# Editing a minibinder against UPF0102 protein CODIS_00140

The target is UPF0102 protein CODIS_00140 from Gammaproteobacteria, and the starting design is a 68-residue minibinder.

Target sequence: MIAKHLEYGQQAEQQALDFLQSRGLRLQERNFRCKTGEIDLVMRDAGTLVFVEVRFRQSNDFGRALETVTASKQRKLLATANRYIQMKRIDSACRFDIVALNGSGSTPMEWIKNAIQIAW

Starting binder: MSVKEFIIELLKGIDGEESEKLIEAIEEGDPEIMKIAEKMKKYKDFSEINRGLRQLFTIIIERLKKEQ

In silico complex, binder last:
Amino acid sequence: MIAKHLEYGQQAEQQALDFLQSRGLRLQERNFRCKTGEIDLVMRDAGTLVFVEVRFRQSNDFGRALETVTASKQRKLLATANRYIQMKRIDSACRFDIVALNGSGSTPMEWIKNAIQIAW
Amino acid sequence: MSVKEFIIELLKGIDGEESEKLIEAIEEGDPEIMKIAEKMKKYKDFSEINRGLRQLFTIIIERLKKEQ
Repeated sequence: MIAKHLEYGQQAEQQALDFLQSRGLRLQERNFRCKTGEIDLVMRDAGTLVFVEVRFRQSNDFGRALETVTASKQRKLLATANRYIQMKRIDSACRFDIVALNGSGSTPMEWIKNAIQIAW
Repeated sequence: MSVKEFIIELLKGIDGEESEKLIEAIEEGDPEIMKIAEKMKKYKDFSEINRGLRQLFTIIIERLKKEQ
């Protein structure tokens, strides 16, 4: 049944959302898309706007799950976040977090604050 | 990477007259704009880069209003 794989991806995003909400963040928007890319979750942490990339980790392939965000991907996320900020006229501090989930079911969710560092 | 290349990369998600004017100011060597843009090249944190970009746009928008 192919539908279960699609539901698993949607469930992973929902799990990340539930986790972040349990830590006190508030949801602003889901699945923002523009020409440069997409952002899975946009949240508020008190007065700070938080962009969230939800990543699903396959264990052990090069041990590269969280570290596989390439410079090209980082720049696309930056551009997409900048588009959101301009469209919504955001006038607050912003950051970009990653929430990584492991498909094994026994591995905990990893939340990395301020995870997008731009390599120039 | 030149200041121009750096600014173009930052503007990939942003369209409009303001971005065009920012690029023109960089090409002309505008001292106020260049000072901020050069400082921004040293930033690596998304939050710091975003603050600097908003500062640049504030300057450009104010200049466009005065031209009207």

From the binder's first helix, Phe6, Glu9 and Leu10 lie against target Trp120, while Ile14 meets target Asn82 and Gln86. In a loop, binder Lys44 pairs its backbone with that of target Ile118, and binder Asp45 hydrogen-bonds to target Asn114.

The binder's fourth helix sets Phe46 into a largely hydrophobic patch that includes target Phe51, Leu78 and Phe96, and rests Ile49 on target Ile118 and Trp120. Its Ser47 and Arg54 add hydrogen bonds to the target's backbone.

All structures and binding changes here are computed, not measured. Edits are always to the binder, and each trial starts from the best design so far, the incumbent.

## 1. Gly13Leu

The Gly13Leu substitution is predicted to enhance affinity for the target. Glycine in this first-helix position only grazes the target, whereas leucine reaches target Arg75 and Lys76. Both have long hydrocarbon stems beneath their charged tips, which probably give leucine a surface to cover.

Nearby, binder Leu10 gains target Arg75 and binder Ile14 trades target Gln86 for Ala79, although binder Asp45 loses its hydrogen bond. The edit is carried forward.

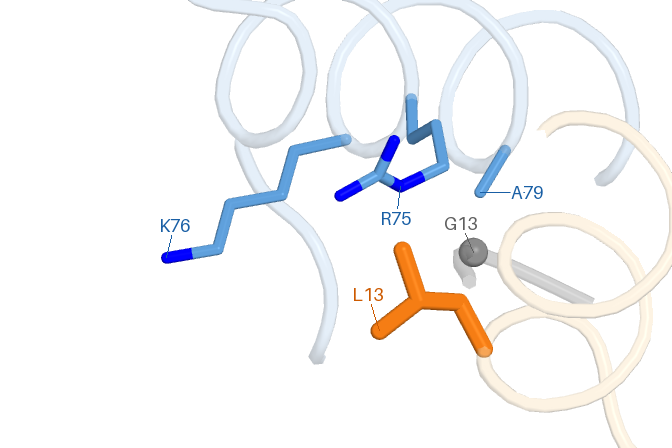
Gly13Leu, with the old binder laid onto the new pose, showing the old side chain in gray, the new in orange and target Arg75, Lys76 and Ala79 in blue. Throughout, dashed lines are the polar contacts of just the one model drawn; a bond that most other predictions lack is treated as absent in the text.

## 2. Tyr43Phe

Tyr43Phe on the binder leaves predicted binding about level with the incumbent. This loop residue makes a backbone hydrogen bond to target Trp120 with either side chain, so the tyrosine hydroxyl appears dispensable. Removing it brings no advantage, and tyrosine stays.

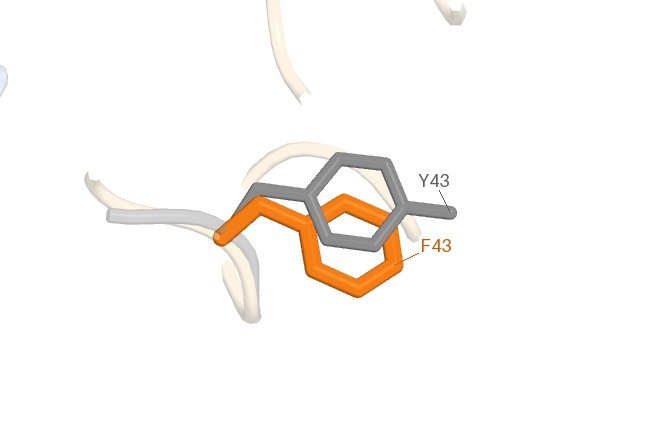
Tyr43Phe, with no target residue near enough to be drawn.

## 3. Ser2Ala/Leu13Glu

Ser2Ala/Leu13Glu, when placed in the incumbent, leaves modelled binding about where it was. Binder residue 2 only brushes target Trp120 in either form. Binder Glu13 keeps leucine's contact with target Lys76 but not with Arg75, which binder Met1 also leaves.

A negative charge beside these basic residues may offset the lost packing, though the paired edit leaves this uncertain. Neither edit is kept.

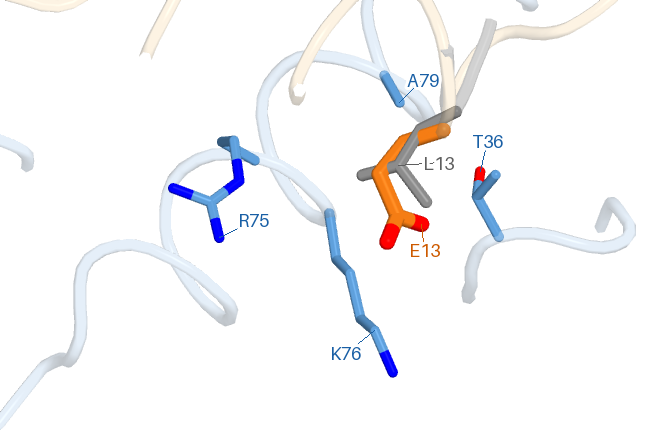
Leu13Glu beside target Thr36, Arg75, Lys76 and Ala79.

## 4. Phe6Trp/Leu13Ser

With Phe6Trp/Leu13Ser in place, the binder is predicted to underperform the incumbent. In the incumbent, binder Phe6 nestles among target Ala71, Gln74, Arg75, Leu78, Ile118 and Trp120. Tryptophan keeps these partners except Ala71, while the short serine gives up leucine's hold on target Arg75 and Lys76.

Binder Ile14 and Leu53 also part from target Asn82. The bulkier ring, the shorter reach or both could be responsible, and the incumbent stands.

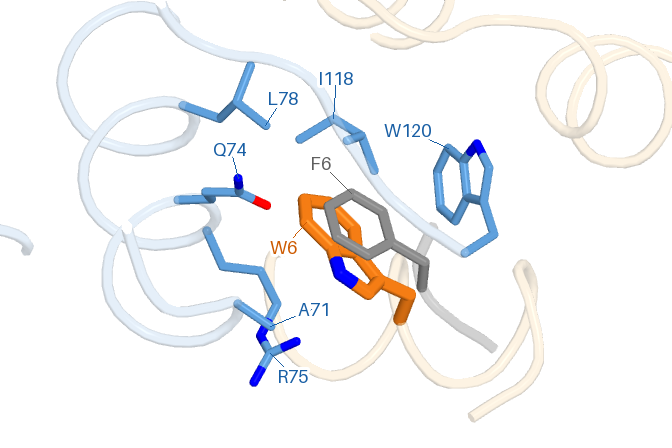
Phe6Trp among target Ala71, Gln74, Arg75, Leu78, Ile118 and Trp120.

## 5. Lys44Ala

Predicted affinity for the Lys44Ala variant goes down sharply. Binder Lys44 makes the loop's backbone hydrogen bond to target Ile118, and with alanine the binder can no longer be placed reliably on the target. Alanine has the same backbone groups, so that bond alone does not explain the loss. Lysine stays.

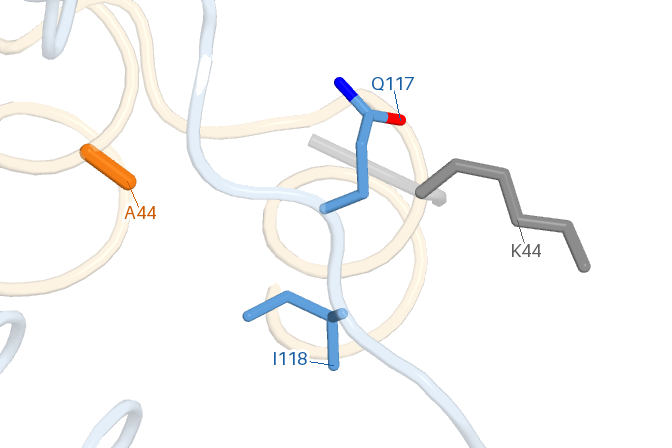
Lys44Ala laid onto the earlier pose, beside target Gln117 and Ile118.

## 6. Leu10Met

The Leu10Met variant brings no real gain or loss in computed binding. Both side chains extend from the first helix onto target Arg75, Leu78 and Ala79. Methionine is flexible, hydrophobic and similar in size, so it plausibly does the same job. Binder Phe57 picks up target Asn82 without evident benefit, and leucine is retained.

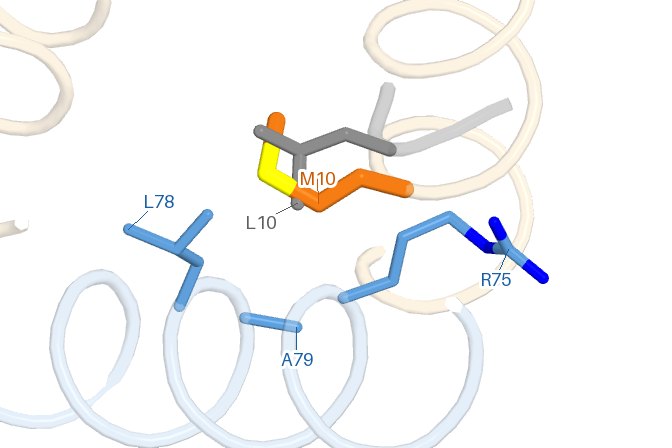
Leu10Met against target Arg75, Leu78 and Ala79.

## 7. Val3Lys

The Val3Lys substitution is roughly neutral with respect to predicted affinity. Near the start of the first helix, either residue leans on target Trp120. Lysine may lay its stem on the ring and leave its charge in water, which would make this a forgiving position. The edit is not adopted.

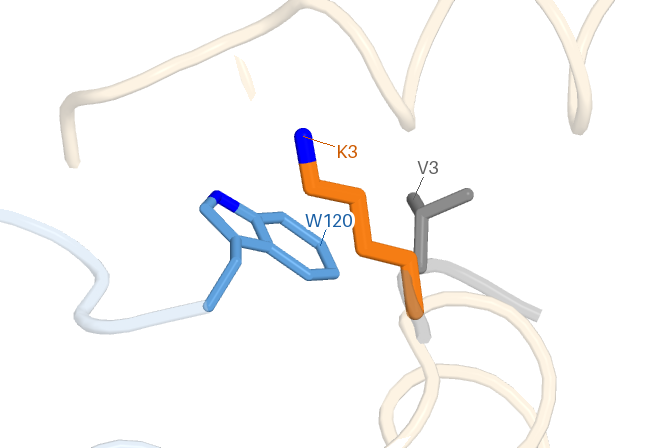
Val3Lys next to target Trp120.

## 8. Phe46Ser

Phe46Ser on the binder sends predicted binding far below the incumbent's. Binder Phe46 contacts target Phe51, Leu78, Ala81, Arg95 and Phe96, and its backbone pairs with target Ile116. The serine variant has no dependable bound arrangement.

A small polar side chain presumably leaves this hydrophobic patch unfilled, removing an anchor. The edit is discarded.

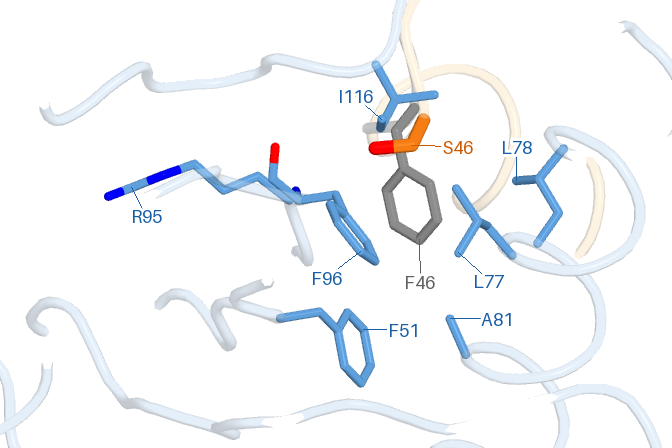
Phe46Ser overlaid on the earlier pose, with target residues including Phe51, Leu78, Phe96 and Ile116.

## 9. Asp45Ser/Phe46Glu

Asp45Ser/Phe46Glu, when placed in the incumbent, shifts modelled binding very unfavorably. Binder Asp45 only skims the target in the incumbent, while binder Phe46 is extensively engaged. With both replaced, the binder's position becomes uncertain.

Burying a carboxylate among hydrophobic residues is costly, making glutamate the likelier cause, but this trial does not separate the edits. Both are dropped.

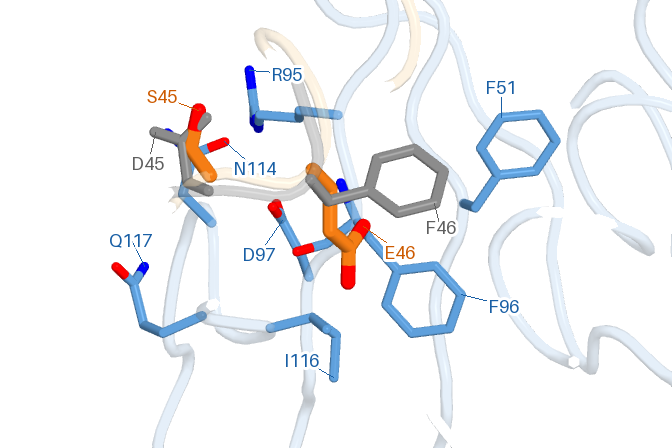
Asp45Ser/Phe46Glu on the earlier pose, with target residues including Phe51, Arg95, Phe96, Asn114 and Ile116.

## 10. Asp15Pro/Phe46Glu

With Asp15Pro/Phe46Glu in place, the binder is expected to fall far short of the incumbent. Binder Asp15 sits in a loop with only a glancing contact to target Lys35, and the variant yields no trustworthy complex.

Proline could distort that loop. Still, glutamate has now fared badly with two different partners, which, alongside Phe46Ser, suggests that binder position 46 needs a hydrophobic residue. The incumbent remains.

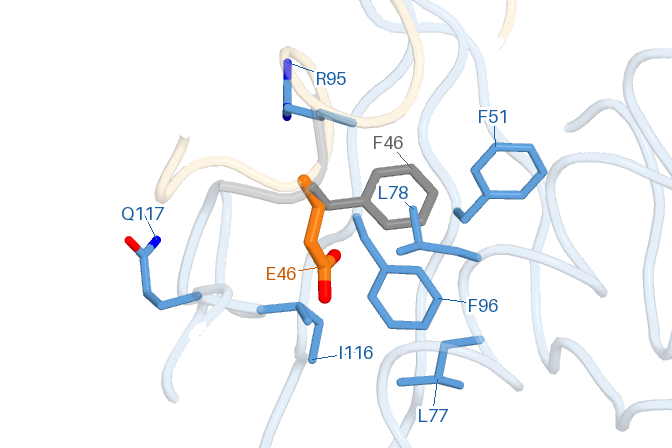
Phe46Glu on the earlier pose, with target residues including Phe51, Leu77, Leu78 and Phe96.

## 11. Phe6Gln/Ile49Asp

Predicted affinity for the Phe6Gln/Ile49Asp variant drops steeply. Binder Phe6 and Ile49 converge from different helices on target Leu78, Ile118 and Trp120. With an amide and a carboxylate in their places, no convincing binding mode emerges.

Polar groups probably suit this greasy surface poorly, though each edit's share is unknown. Neither is kept.

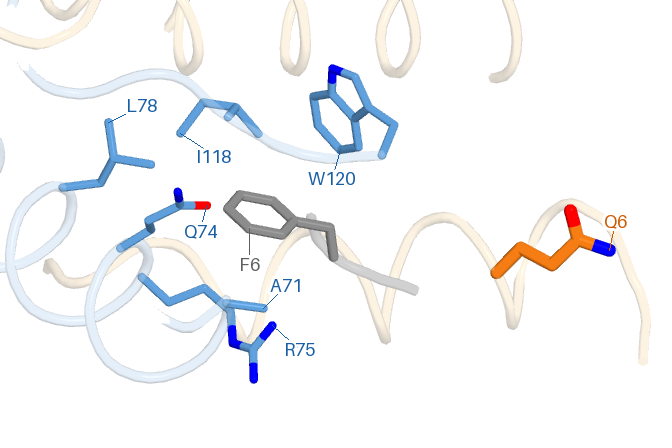
Phe6Gln superposed on the earlier pose, with target residues including Arg75, Leu78, Ile118 and Trp120.

## 12. Ile49Val

The Ile49Val variant is a keeper, predicted to bind the target far better. Valine is one carbon smaller but still hydrophobic and β-branched, and it retains target Leu78, Ile118 and Trp120. One turn away, binder Phe46 gains packing against target Ile116.

The smaller residue may let the fourth helix settle more snugly, although so modest a change in contacts does not fully explain so large a gain. This variant becomes the incumbent.

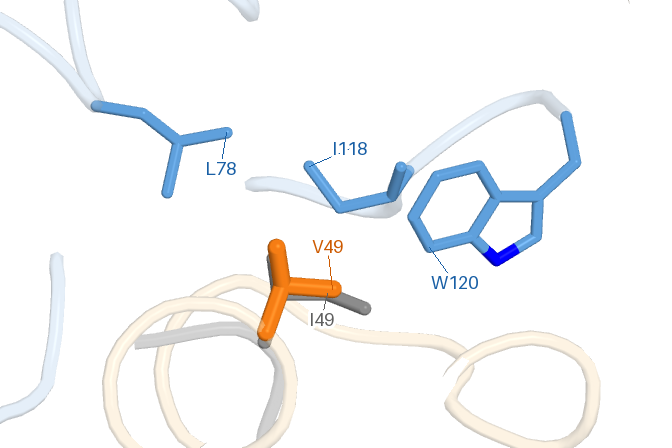
Ile49Val against target Leu78, Ile118 and Trp120.

## 13. Val3Pro/Phe46Ile

The Val3Pro/Phe46Ile pair enhances predicted affinity. Binder Pro3 keeps the contact with target Trp120 and lies near a helix start, where proline is usually tolerated. Binder Ile46 holds on to target Leu78, Phe96 and Ile116, backbone bond included, while exchanging target Phe51, Ala81 and Arg95 for Gln74, Leu77 and Ile118.

Binder Ser47 moves its hydrogen bond from the backbone of target Cys94 to that of Phe96, which binder Asn50 now touches too. Binder Tyr43 loses its bond to target Trp120. The anchor evidently need not be aromatic, but neither edit can be credited alone. Both are carried forward.

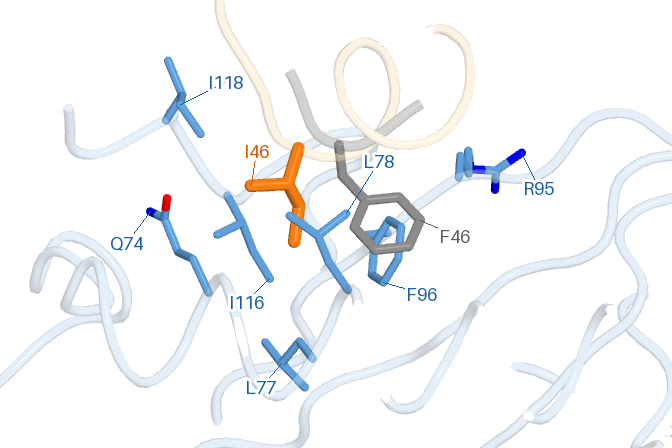
Phe46Ile among target Gln74, Leu77, Leu78, Arg95, Phe96, Ile116 and Ile118.

## 14. Arg51Glu

Arg51Glu on the binder takes computed binding far below the incumbent's. Neither side chain at this fourth-helix position makes lasting contact with the target. The variant even gains a salt bridge from binder Asp15 to target Lys35 and restores the bond from binder Tyr43 to target Trp120.

The contacts do not explain the loss, though reversing a charge might disturb the helix or longer-range electrostatics. Arginine stays.

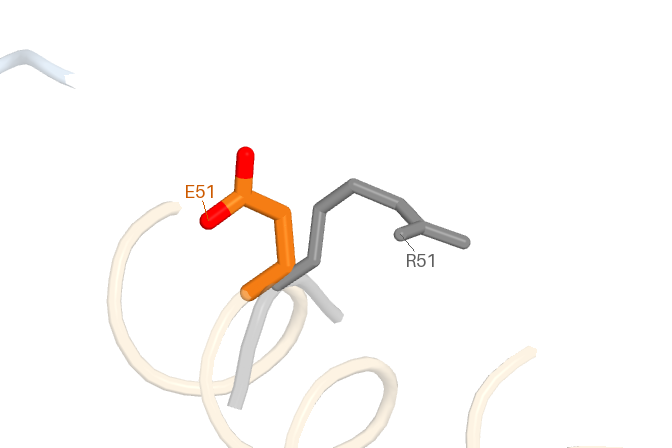
Arg51Glu, with no target residue close enough to show.

## 15. Phe6Ser

Phe6Ser, when placed in the incumbent, shifts predicted binding strongly for the worse. Serine keeps only target Trp120, giving up Ala71, Gln74, Arg75, Leu78 and Ile118. Binder Met1 and Glu9 also lose target Arg75.

New contacts from binder Ile7 and Met40 to target Trp120 do not compensate. The phenyl ring seems to bridge the target's helix and its C-terminal tail, a span too wide for serine. The edit is rejected.

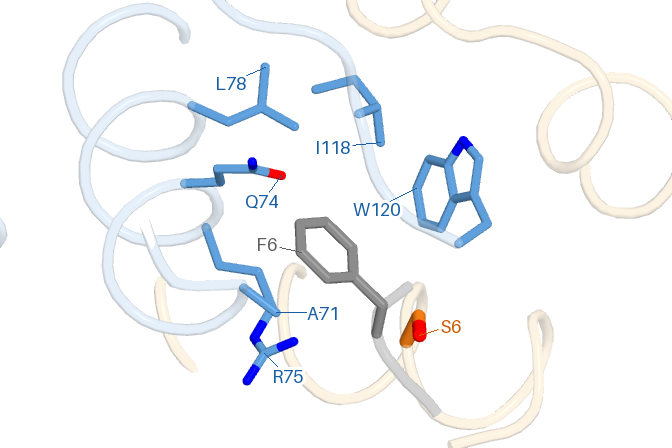
Phe6Ser with target Ala71, Gln74, Arg75, Leu78, Ile118 and Trp120.

## 16. Phe6Pro

With Phe6Pro in place, the binder is predicted to trail the incumbent by a wide margin. Proline likewise reaches only target Trp120, while binder Pro3 loses that residue and binder Ile46 loses target Gln74.

Proline may strain the helix, but the similar result with serine points to the missing ring as the shared cause. Phenylalanine stays.

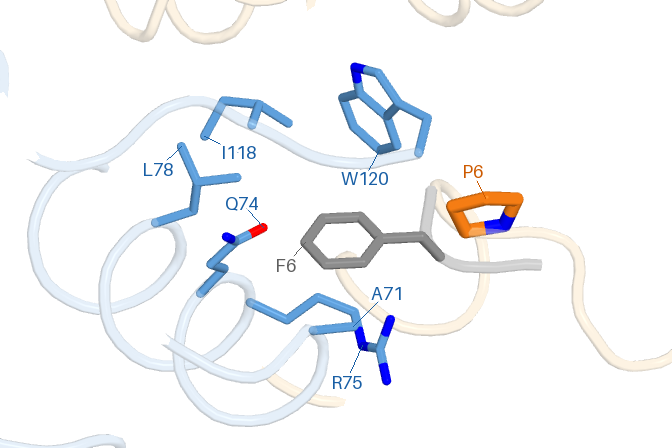
Phe6Pro with target Ala71, Gln74, Arg75, Leu78, Ile118 and Trp120.

## 17. Lys44Arg

Predicted affinity for the Lys44Arg variant falls greatly. The positive charge and the backbone bond to target Ile118 both survive. Elsewhere, however, binder Phe6, Ile46 and Val49 lose target Ile118, Leu77 and Leu78, respectively.

Arginine may unsettle this hydrophobic packing, outweighing new contacts such as binder Asn50 on target Leu78. Together with the alanine result, this suggests a preference for lysine itself, which is retained.

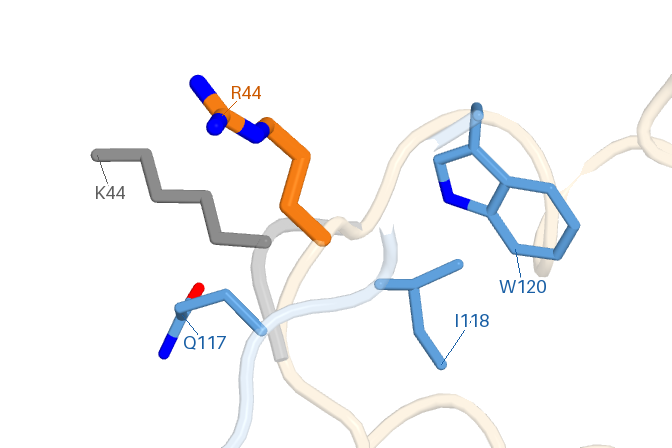
Lys44Arg beside target Gln117, Ile118 and Trp120.

## 18. Asp15Gly

The Asp15Gly variant shows little gain or loss in predicted binding. The aspartate only brushes target Lys35, and glycine makes no persistent contact, so this loop side chain appears to contribute little. The incumbent is unchanged.

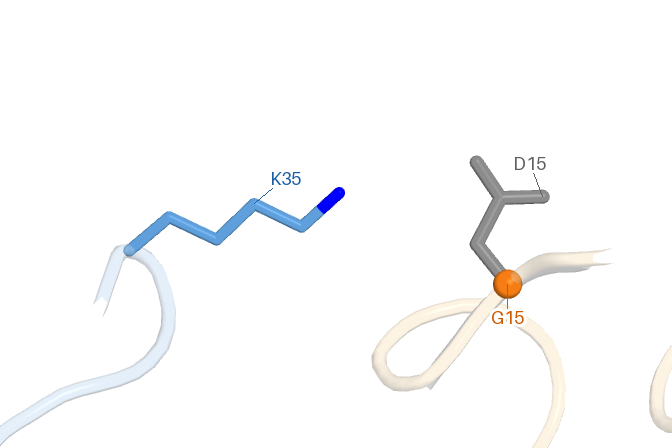
Asp15Gly near target Lys35.

## The resulting design

The best design overall carries Val3Pro/Gly13Leu/Phe46Ile/Ile49Val. It is predicted to bind far better than the starting design, and its interface is modelled with confidence.

Final binder: MSPKEFIIELLKLIDGEESEKLIEAIEEGDPEIMKIAEKMKKYKDISEVNRGLRQLFTIIIERLKKEQ

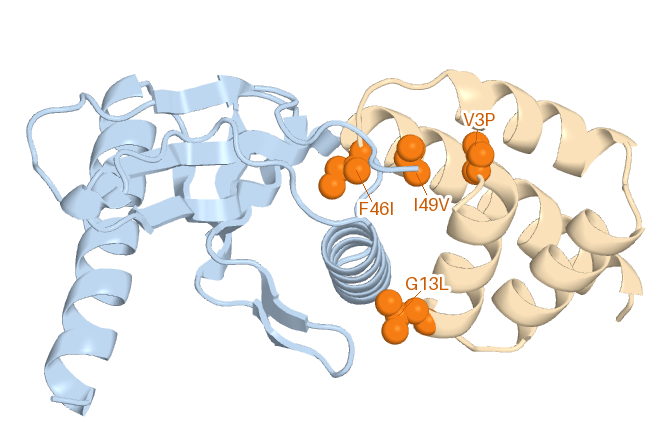
The whole final complex, with the target in pale blue, the binder in pale orange and side chains that differ from the start as orange spheres.

## What this target wants from a binder

The predictions favor hydrophobic coverage of the surface around target Leu78, Phe96, Ile116, Ile118 and Trp120. Binder position 6 does best with phenylalanine among the residues tried, position 46 needs a substantial nonpolar side chain such as isoleucine or phenylalanine, and position 49 prefers valine to isoleucine.

Along the target's helix, they favor leucine or methionine at binder position 10 and a side chain at 13 long enough to reach target Lys76. The backbones of binder residues 44 and 46 pair with target Ile118 and Ile116, while binder Ser47 and Arg54 supply further hydrogen bonds. Binder positions 3, 15 and 43 allow some variation.

The predictions argue against small or polar residues at binder positions 6 and 46, and less certainly against a charge at 49. They also favor keeping binder Lys44 and avoiding charge reversal at binder Arg51, two side chains that matter more than their direct contacts suggest.